# Mutating a minibinder against a Rhizobium DUF1476 protein

The target is a DUF1476 domain-containing protein from Rhizobium.

Target sequence: MADLGDRKKAMEDQYFQDAERSIKLKSRMDRLLAQWIAGLIGRDDVAGYGAEITDARFKGGGDAGVLSKAISDLQAAGQNVSEQDVSAKMSEFLVEAAGQP

Starting binder sequence: SPRARRRLREAGRGPYAELFPDPEAAELGRAASAVARYLESARGRLPEGASPIEVYRRRLESAPPEEREAVRREFRRFLDRLLRRLERHL

Co-folded model of the target and the binder:
Amino acid sequence: MADLGDRKKAMEDQYFQDAERSIKLKSRMDRLLAQWIAGLIGRDDVAGYGAEITDARFKGGGDAGVLSKAISDLQAAGQNVSEQDVSAKMSEFLVEAAGQP
Amino acid sequence: SPRARRRLREAGRGPYAELFPDPEAAELGRAASAVARYLESARGRLPEGASPIEVYRRRLESAPPEEREAVRREFRRFLDRLLRRLERHL
């Protein structure tokens, strides 16, 4: 019979593992996305741009914030890229991120 | 990284900051709110009993006055542990 302290620790450990897995995956995706966009918009500071993408994720509530920033930056640089195109790239990068060791 | 933790605090909005009486702890609550919102976006809303953050929130809201600070310390320790594990991936 497990006591309440053991159940609480198991719940917290599961939450930590799930949260860490999610952040790790999305952070990898964000870095891949940032590399792609930085190349299109001529941004030399790729690491700095990656930090901006991550900030948008937290300010904008996840993928939606990243998508909005990506579209805005691409349009500001004169790129004719649709929301569907950016979403497709995000999906491709998510698969690639999931395949990393 | 300290920069990633600061960004989470600055970006965070939500109810968890209001659970702490001092400004420094409230910034930790904002970071927790940002993480919670992110996780809901990534994997959906957890049942109430499966979210430790919500469990701590309810404990704090229901605690007698003499127990509230002990609950806050426990909650703060949990949030510090959570943010330390997450920030190394940012």
């Amino acid at each position: 019979m497990a006591d309440l302290g053991d159940r609480k620790k198991a719940m917290e450990d599961q939450y930590f593992q799930d949260a860490e897995r999610s952040i790790k995956l999305k952070s990898r995706m964000d870095r891949l996305l940032a590399q792609w966009i930085a190349g299109l918009i001529g941004r030399d500071d790729v690491a700095g741009y990656g930090a901006e993408i991550t900030d948008a994720r937290f300010k904008g509530g996840g993928d939606a914030g990243v998508l909005s920033k990506a579209i805005s930056d691409l349009q500001a640089a004169g790129q004719n890229v649709s929301e569907q195109d950016v979403s497709a790239k995000m999906s491709e990068f998510l698969v690639e991120a999931a395949g990393q060791p | 990284s300290p920069r990633a933790r600061r960004r989470l605090r600055e970006a965070g909005r939500g109810p968890y900051a209001e659970l702490f009486p001092d400004p420094e702890a409230a910034e930790l609550g904002r970071a927790a709110s940002a993480v919670a919102r992110y996780l809901e976006s990534a994997r959906g809303r957890l049942p109430e009993g499966a979210s430790p953050i919500e469990v701590y929130r309810r404990r704090l809201e229901s605690a007698p006055p003499e127990e509230r600070e002990a609950v806050r310390r426990e909650f703060r320790r949990f949030l510090d542990r959570l943010l330390r594990r997450l920030e190394r991936h940012l």

Every structure and outcome here is a computed prediction, with no affinity measured.

## 1. R59Y/R85V

Binder R59, in helix 4, sits near the like-charged target K8, and R85, in helix 5, forms a salt bridge with target E20. What happens when both become uncharged?

The result is a large predicted loss, with no reliable binding pose. Losing the salt bridge may outweigh any relief from repulsion.

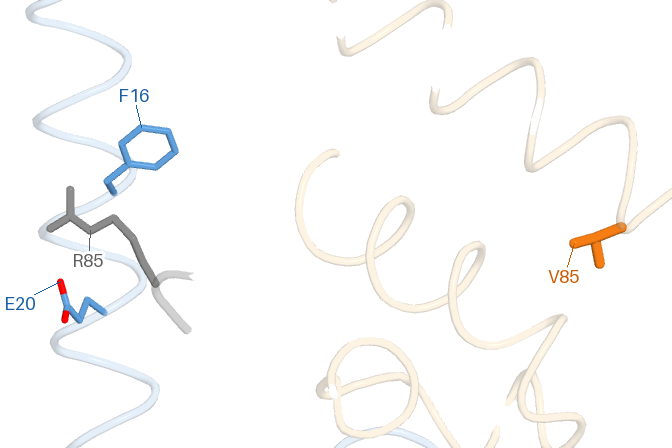
R85V is overlaid on the parent's pose near target F16 and E20, with the old side chain gray, the new one orange and target residues blue. Only one of the repeated predictions is pictured each time, with dashes for its possible hydrogen bonds; the description keeps to bonds found in a majority of the models.

## 2. Y56F/R85H

Binder Y56, in helix 4, hydrogen-bonds to target K8 and E12, while R85 pairs with target E20. How do phenylalanine and histidine compare?

They are computed to be very unfavorable, leaving the pose uncertain. Phenylalanine lacks the hydroxyl and histidine is short and mostly neutral, so both polar links may be lost.

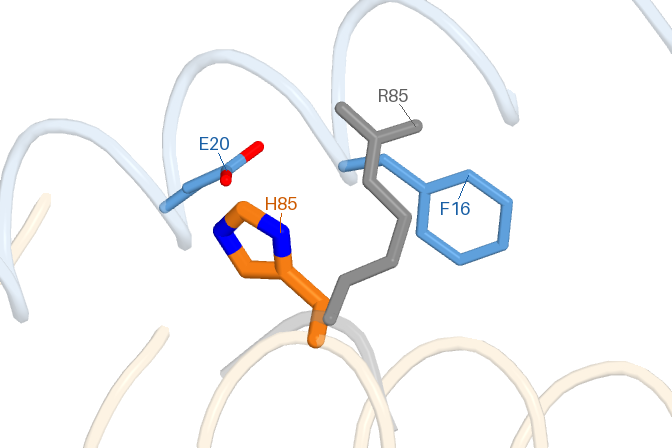
R85H is overlaid on the parent's pose beside target F16 and E20.

## 3. R43K/P52A

Binder R43, in helix 3, forms a salt bridge with target D18, and P52, in helix 4, touches target M11, E12 and Y15. What do these mutations do?

They are predicted to be very harmful, and no dependable pose emerges. Lysine keeps the charge, so arginine's shape or proline's ring and rigidity may matter.

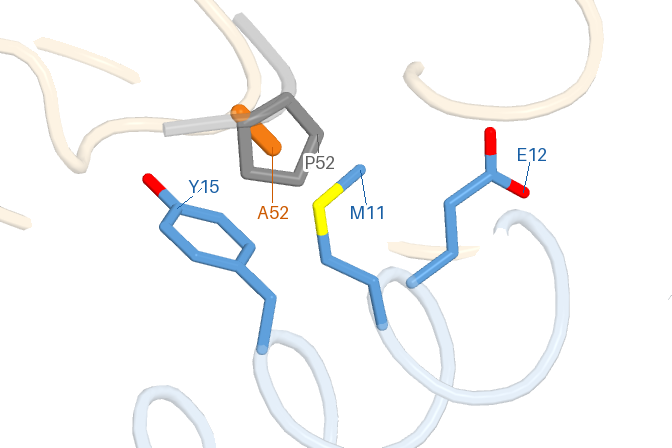
P52A is shown with target M11, E12 and Y15.

## 4. R43Y/I53S

Binder R43 pairs with target D18, and I53, in helix 4, rests against target Y15. How does the variant fare?

It brings a large predicted loss and cannot be placed with confidence. Giving up both a charge pair and a hydrophobic contact is a plausible cause.

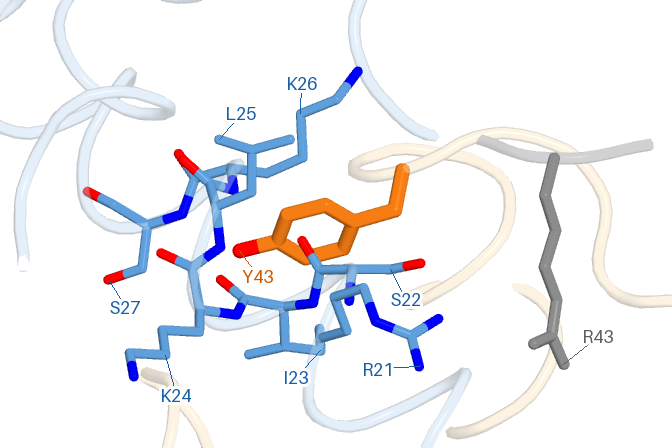
R43Y is overlaid on the parent's pose near target R21 through S27.

## 5. Y38F/H89L

Binder Y38, in helix 3, hydrogen-bonds to the target S22 backbone and touches I23, K26, R57 and F58. Binder H89, in helix 5, hydrogen-bonds to target E20 and S27 and touches K24. What if both turn nonpolar?

The pair is predicted to be harmless but no better, so the parent stays. F38 keeps most of the packing, and L89 still touches target E20 and K24. The hydrogen bonds seem dispensable here, though new contacts from binder R7 and V35 may compensate.

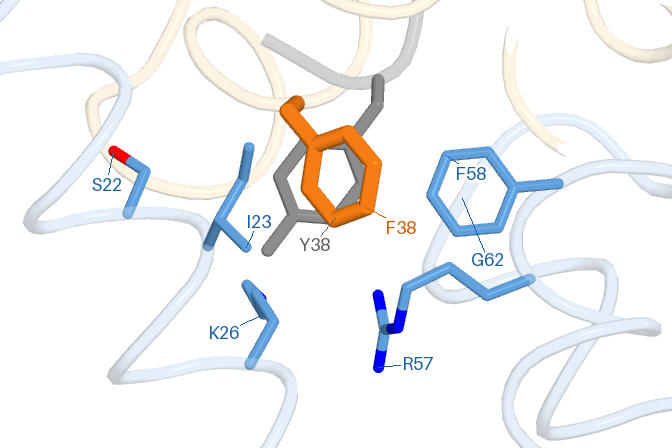
Y38F is shown among target S22, I23, K26, R57 and F58.

## 6. L86E/R88I

In helix 5, binder L86 covers target A19, E20 and I23, and R88 forms a salt bridge with E20. What follows from these mutations?

A large predicted loss follows, with no trustworthy pose. Glutamate would put a negative charge against nonpolar residues and target E20, just as a positive partner is removed.

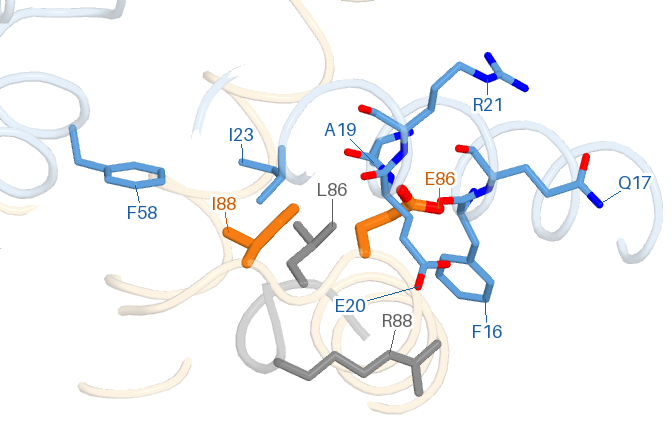
L86E/R88I is overlaid on the parent's pose near target A19, E20 and I23.

## 7. F78Y/H89N

Binder F78, in helix 5, lies against target E12, Y15 and F16, while H89 hydrogen-bonds to target E20. What is the effect of tyrosine and asparagine?

The variant is computed to be highly unfavorable, and its placement is unclear. Since position 89 accepts leucine in variant 5, a poorly accommodated hydroxyl at 78 is a reasonable but unproven suspect.

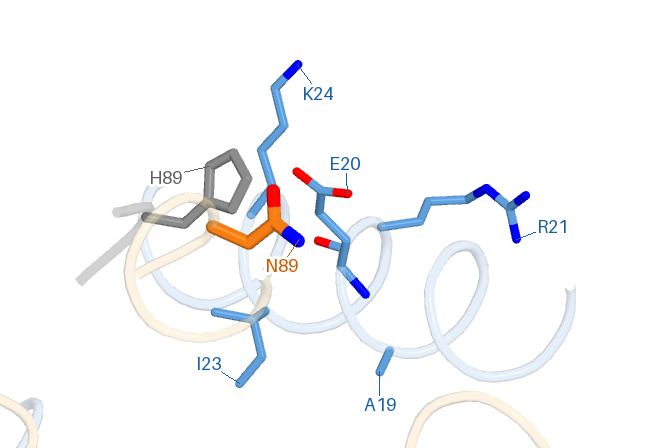
H89N is overlaid on the parent's pose near target E20, I23 and K24.

## 8. I53Y/R85W

Binder I53 touches target Y15, and R85 pairs with target E20. How do aromatic rings serve here?

They are predicted to be very harmful, yielding no convincing pose. The rings may crowd the interface, and tryptophan cannot replace the salt bridge.

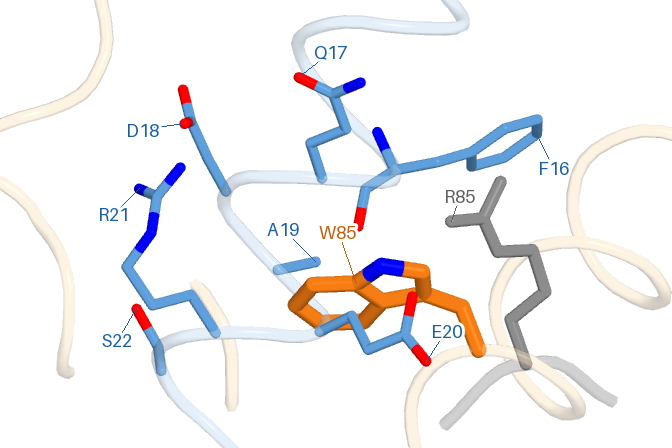
R85W is overlaid on the parent's pose near target F16 through S22.

## 9. L46R/Y56K

Binder L46, in the loop after helix 3, touches target Y15, and Y56 hydrogen-bonds to target K8 and E12. What happens when both become positive?

This is a predicted gain, and the variant becomes the parent. K56 forms a salt bridge with target E12 despite lying near K8, while R46 has no lasting target contact. Binder Y38 also gains a hydrogen bond to target S22. The new charge pair may explain the gain, but neither mutation is tried alone.

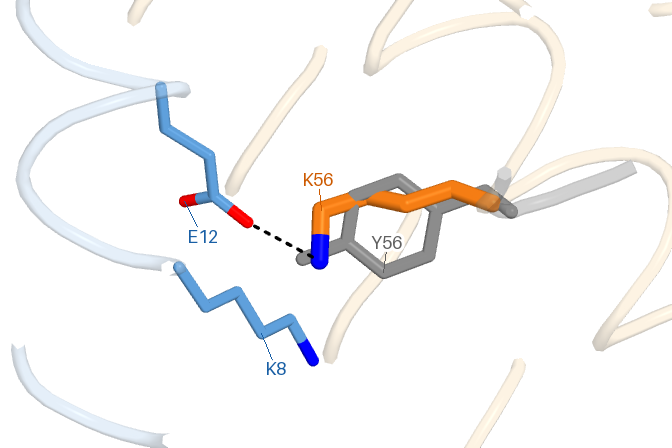
Y56K is shown with target K8 and E12.

## 10. R7H/V35Q

Binder R7, in helix 1, forms a salt bridge with target D55, and V35, in helix 3, grazes target F58. How does this pair compare with the new parent?

It gives a large predicted loss. H7 touches target D55, F58 and K59 without a salt bridge, Q35 only brushes target A19, and binder Y38 loses its bond to target S22. The added contacts apparently cannot replace these polar links.

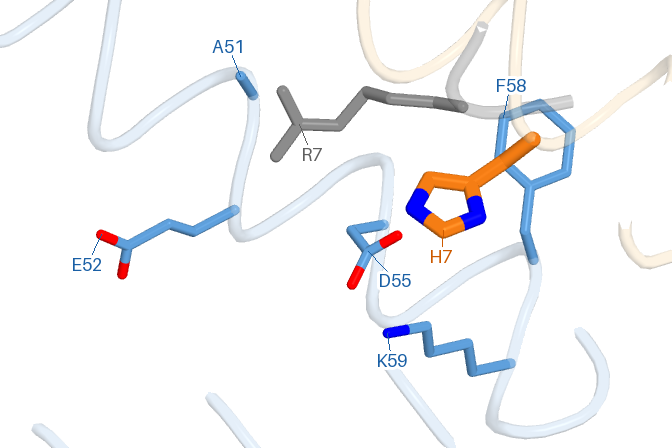
R7H is shown near target D55, F58 and K59.

## 11. L86W/L90F

Binder L86 covers target A19, E20 and I23, and the terminal L90 touches target I23 and F58. What does enlarging both do?

It is computed to be strongly unfavorable, with no well-defined pose. The surface around target I23 may lack room for the rings.

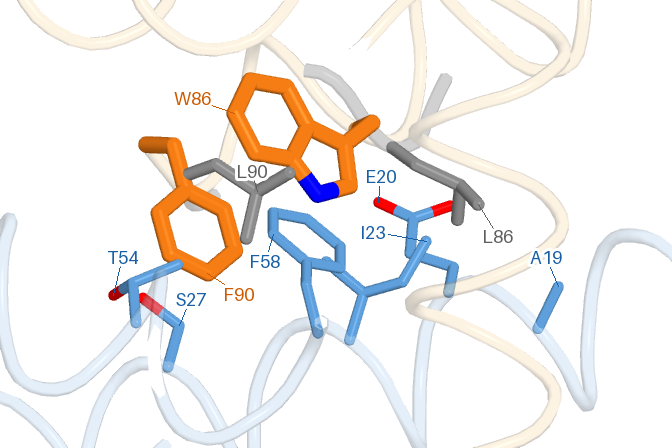
L86W/L90F is shown near target A19, E20, I23 and F58.

## 12. V35R/L86H

Binder V35 lightly contacts target F58, while L86 sits over target A19, E20 and I23. How do polar replacements fare?

They are predicted to be very harmful, and the pose becomes unreliable. Both probably bring bulky polar groups into mostly nonpolar surroundings.

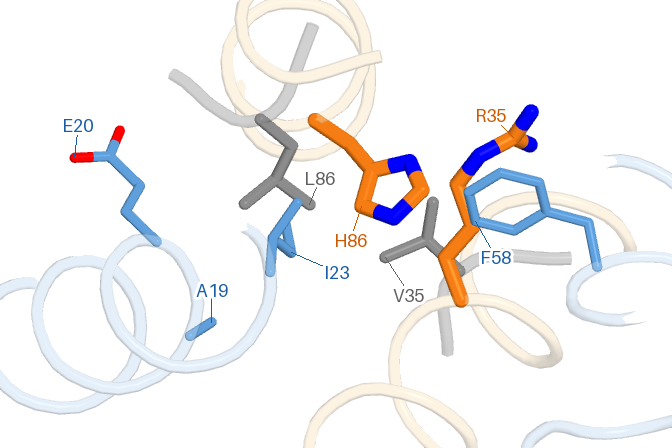
V35R/L86H is shown near target A19, E20, I23 and F58.

## 13. A34Y/F78V

Binder A34, in helix 3, just reaches target F58, and F78 spans target E12, Y15 and F16. What comes of adding one ring and removing another?

The trade is a large predicted loss. Y34 meets target F58, but binder L8 and A11 lose hold of it, and V78 retains only target E12. The new ring may displace helix 1, while valine seems too small to reach the target's aromatics.

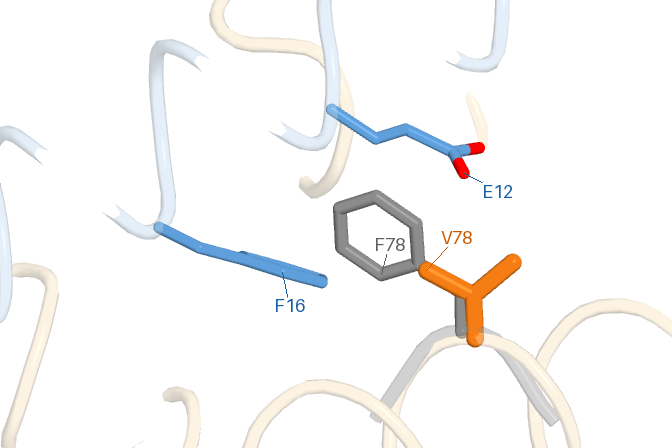
F78V is shown near target E12 and F16, with the parent overlaid on the new pose.

## 14. L39F/F78Q

Binder L39, in helix 3, touches target Y15 and A19, and F78 also meets Y15. What is the outcome of these mutations?

The variant is computed to be very unfavorable and has no credible pose. Phenylalanine may overfill position 39, while glutamine gives up aromatic packing at 78.

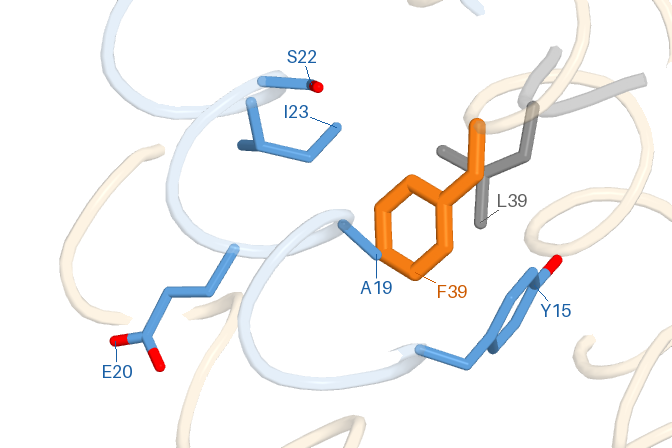
L39F is shown near target Y15, A19 and I23.

## 15. R37K/F78I

Binder R37, in helix 3, hydrogen-bonds to the target F58 backbone, and F78 contacts target E12, Y15 and F16. Does it matter which positive and hydrophobic residues sit here?

A large predicted loss suggests so. K37 makes no persistent contact, I78 keeps only target F16, and binder L82 loses target Y15. Arginine's bonding geometry and phenylalanine's broad face may both count.

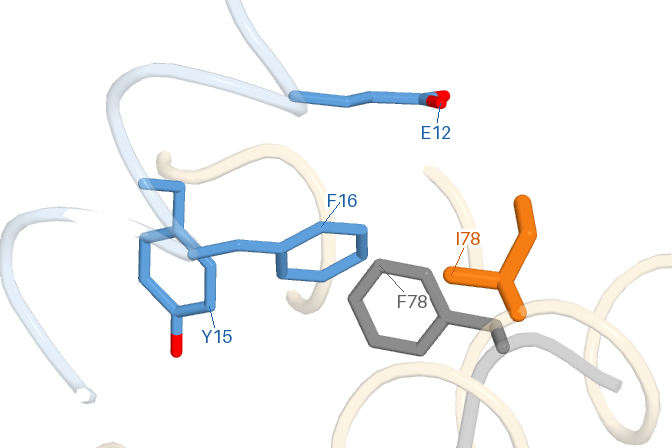
F78I is shown with target E12, Y15 and F16.

## 16. S33A/L86V

Binder S33, in helix 3, has no regular target contact, while L86 touches target A19, E20 and I23. What do smaller side chains bring?

They are predicted to be helpful, and this variant becomes the parent. V86 keeps target A19 and I23 but leaves E20, and A33 stays clear of the target. Valine may fit the nonpolar patch better, or alanine may stabilize its helix; the contacts do not settle which.

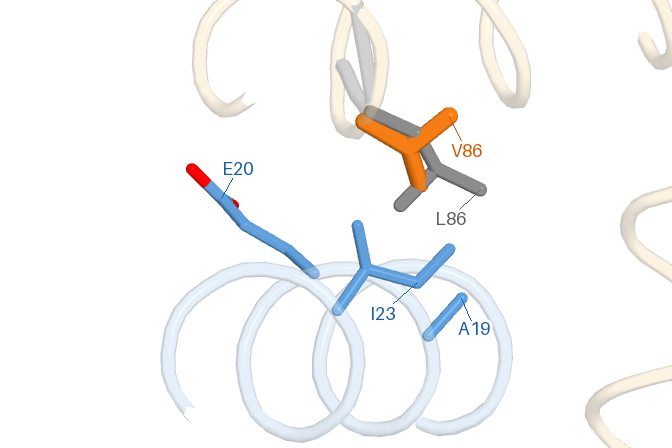
L86V is shown with target A19, E20 and I23.

## 17. R37L/H89Y

Binder R37 hydrogen-bonds to the target F58 backbone, and H89 engages target E20, K24 and S27. How do leucine and tyrosine perform?

They produce a large predicted loss. Y89 preserves histidine's contacts, but L37 merely touches target G61, and binder Y38 loses its bond to target S22 and its contact with G62. This points toward position 37 without isolating it.

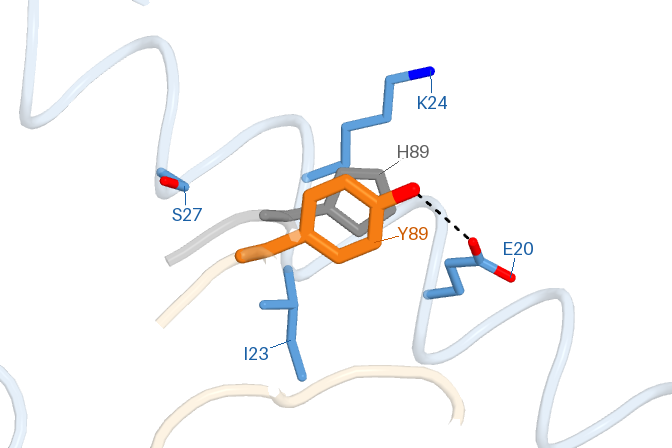
H89Y is shown with target E20, K24 and S27.

## 18. R37L/Y38F

Binder R37 bonds to the target F58 backbone, while Y38 hydrogen-bonds to target S22 and touches I23, R57, F58 and G62. What if both become nonpolar?

The pair is predicted to be very harmful. L37 has no consistent contact, and F38 keeps much of the packing without the hydrogen bond. Y38F is tolerated in variant 5, so losing R37 is the likelier cause, although the parent differs.

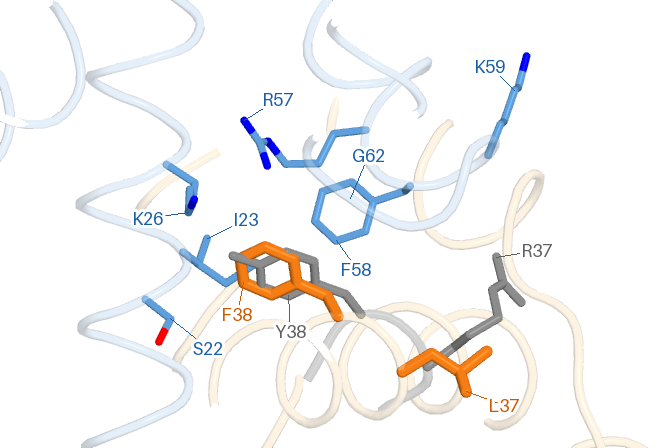
R37L/Y38F is shown near target S22, I23, R57 and F58.

## The best design and what the target wants

Variant 16 is the best overall, carrying S33A/L46R/Y56K/L86V. It shows a large predicted gain over the start and a confidently modelled interface.

Final binder sequence: SPRARRRLREAGRGPYAELFPDPEAAELGRAAAAVARYLESARGRRPEGASPIEVKRRRLESAPPEEREAVRREFRRFLDRLLRRVERHL

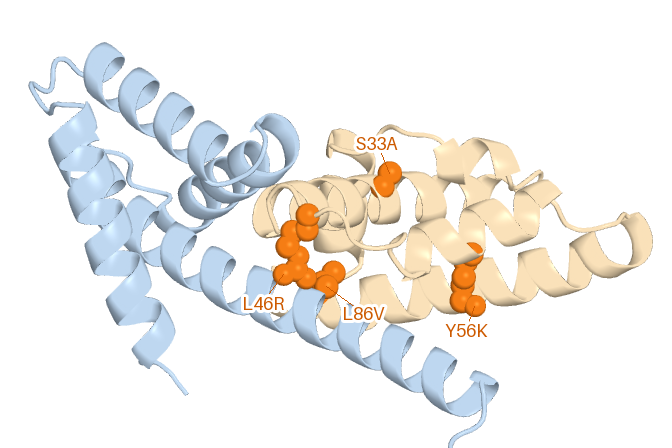
The final complex shows the target in pale blue, the binder in pale orange and the mutated side chains as orange spheres.

The predictions favor hydrophobic cover along the target helix bearing Y15, F16, A19 and I23. Binder L39, P52, I53, F78 and L82 surround Y15 and F16, and every variant replacing F78 does much worse. Compact, nonpolar valine appears to suit position 86. Target F58 is enclosed by binder L8, A11, Y38 and L90, with an aromatic ring at 38 also reaching target I23.

Around this core, the predictions favor positive side chains facing target acids, with K56 at E12 and R85 at E20. They also favor keeping R37 for its hydrogen bond to the target F58 backbone, R7 beside target D55, and R43, although its role is less clear. Position 89 seems more forgiving.

They disfavor bulky or polar residues at 86, smaller or more polar ones at 78, and loss of arginine at 37 or 85. Because every variant pairs two mutations, these single-position preferences remain inferences.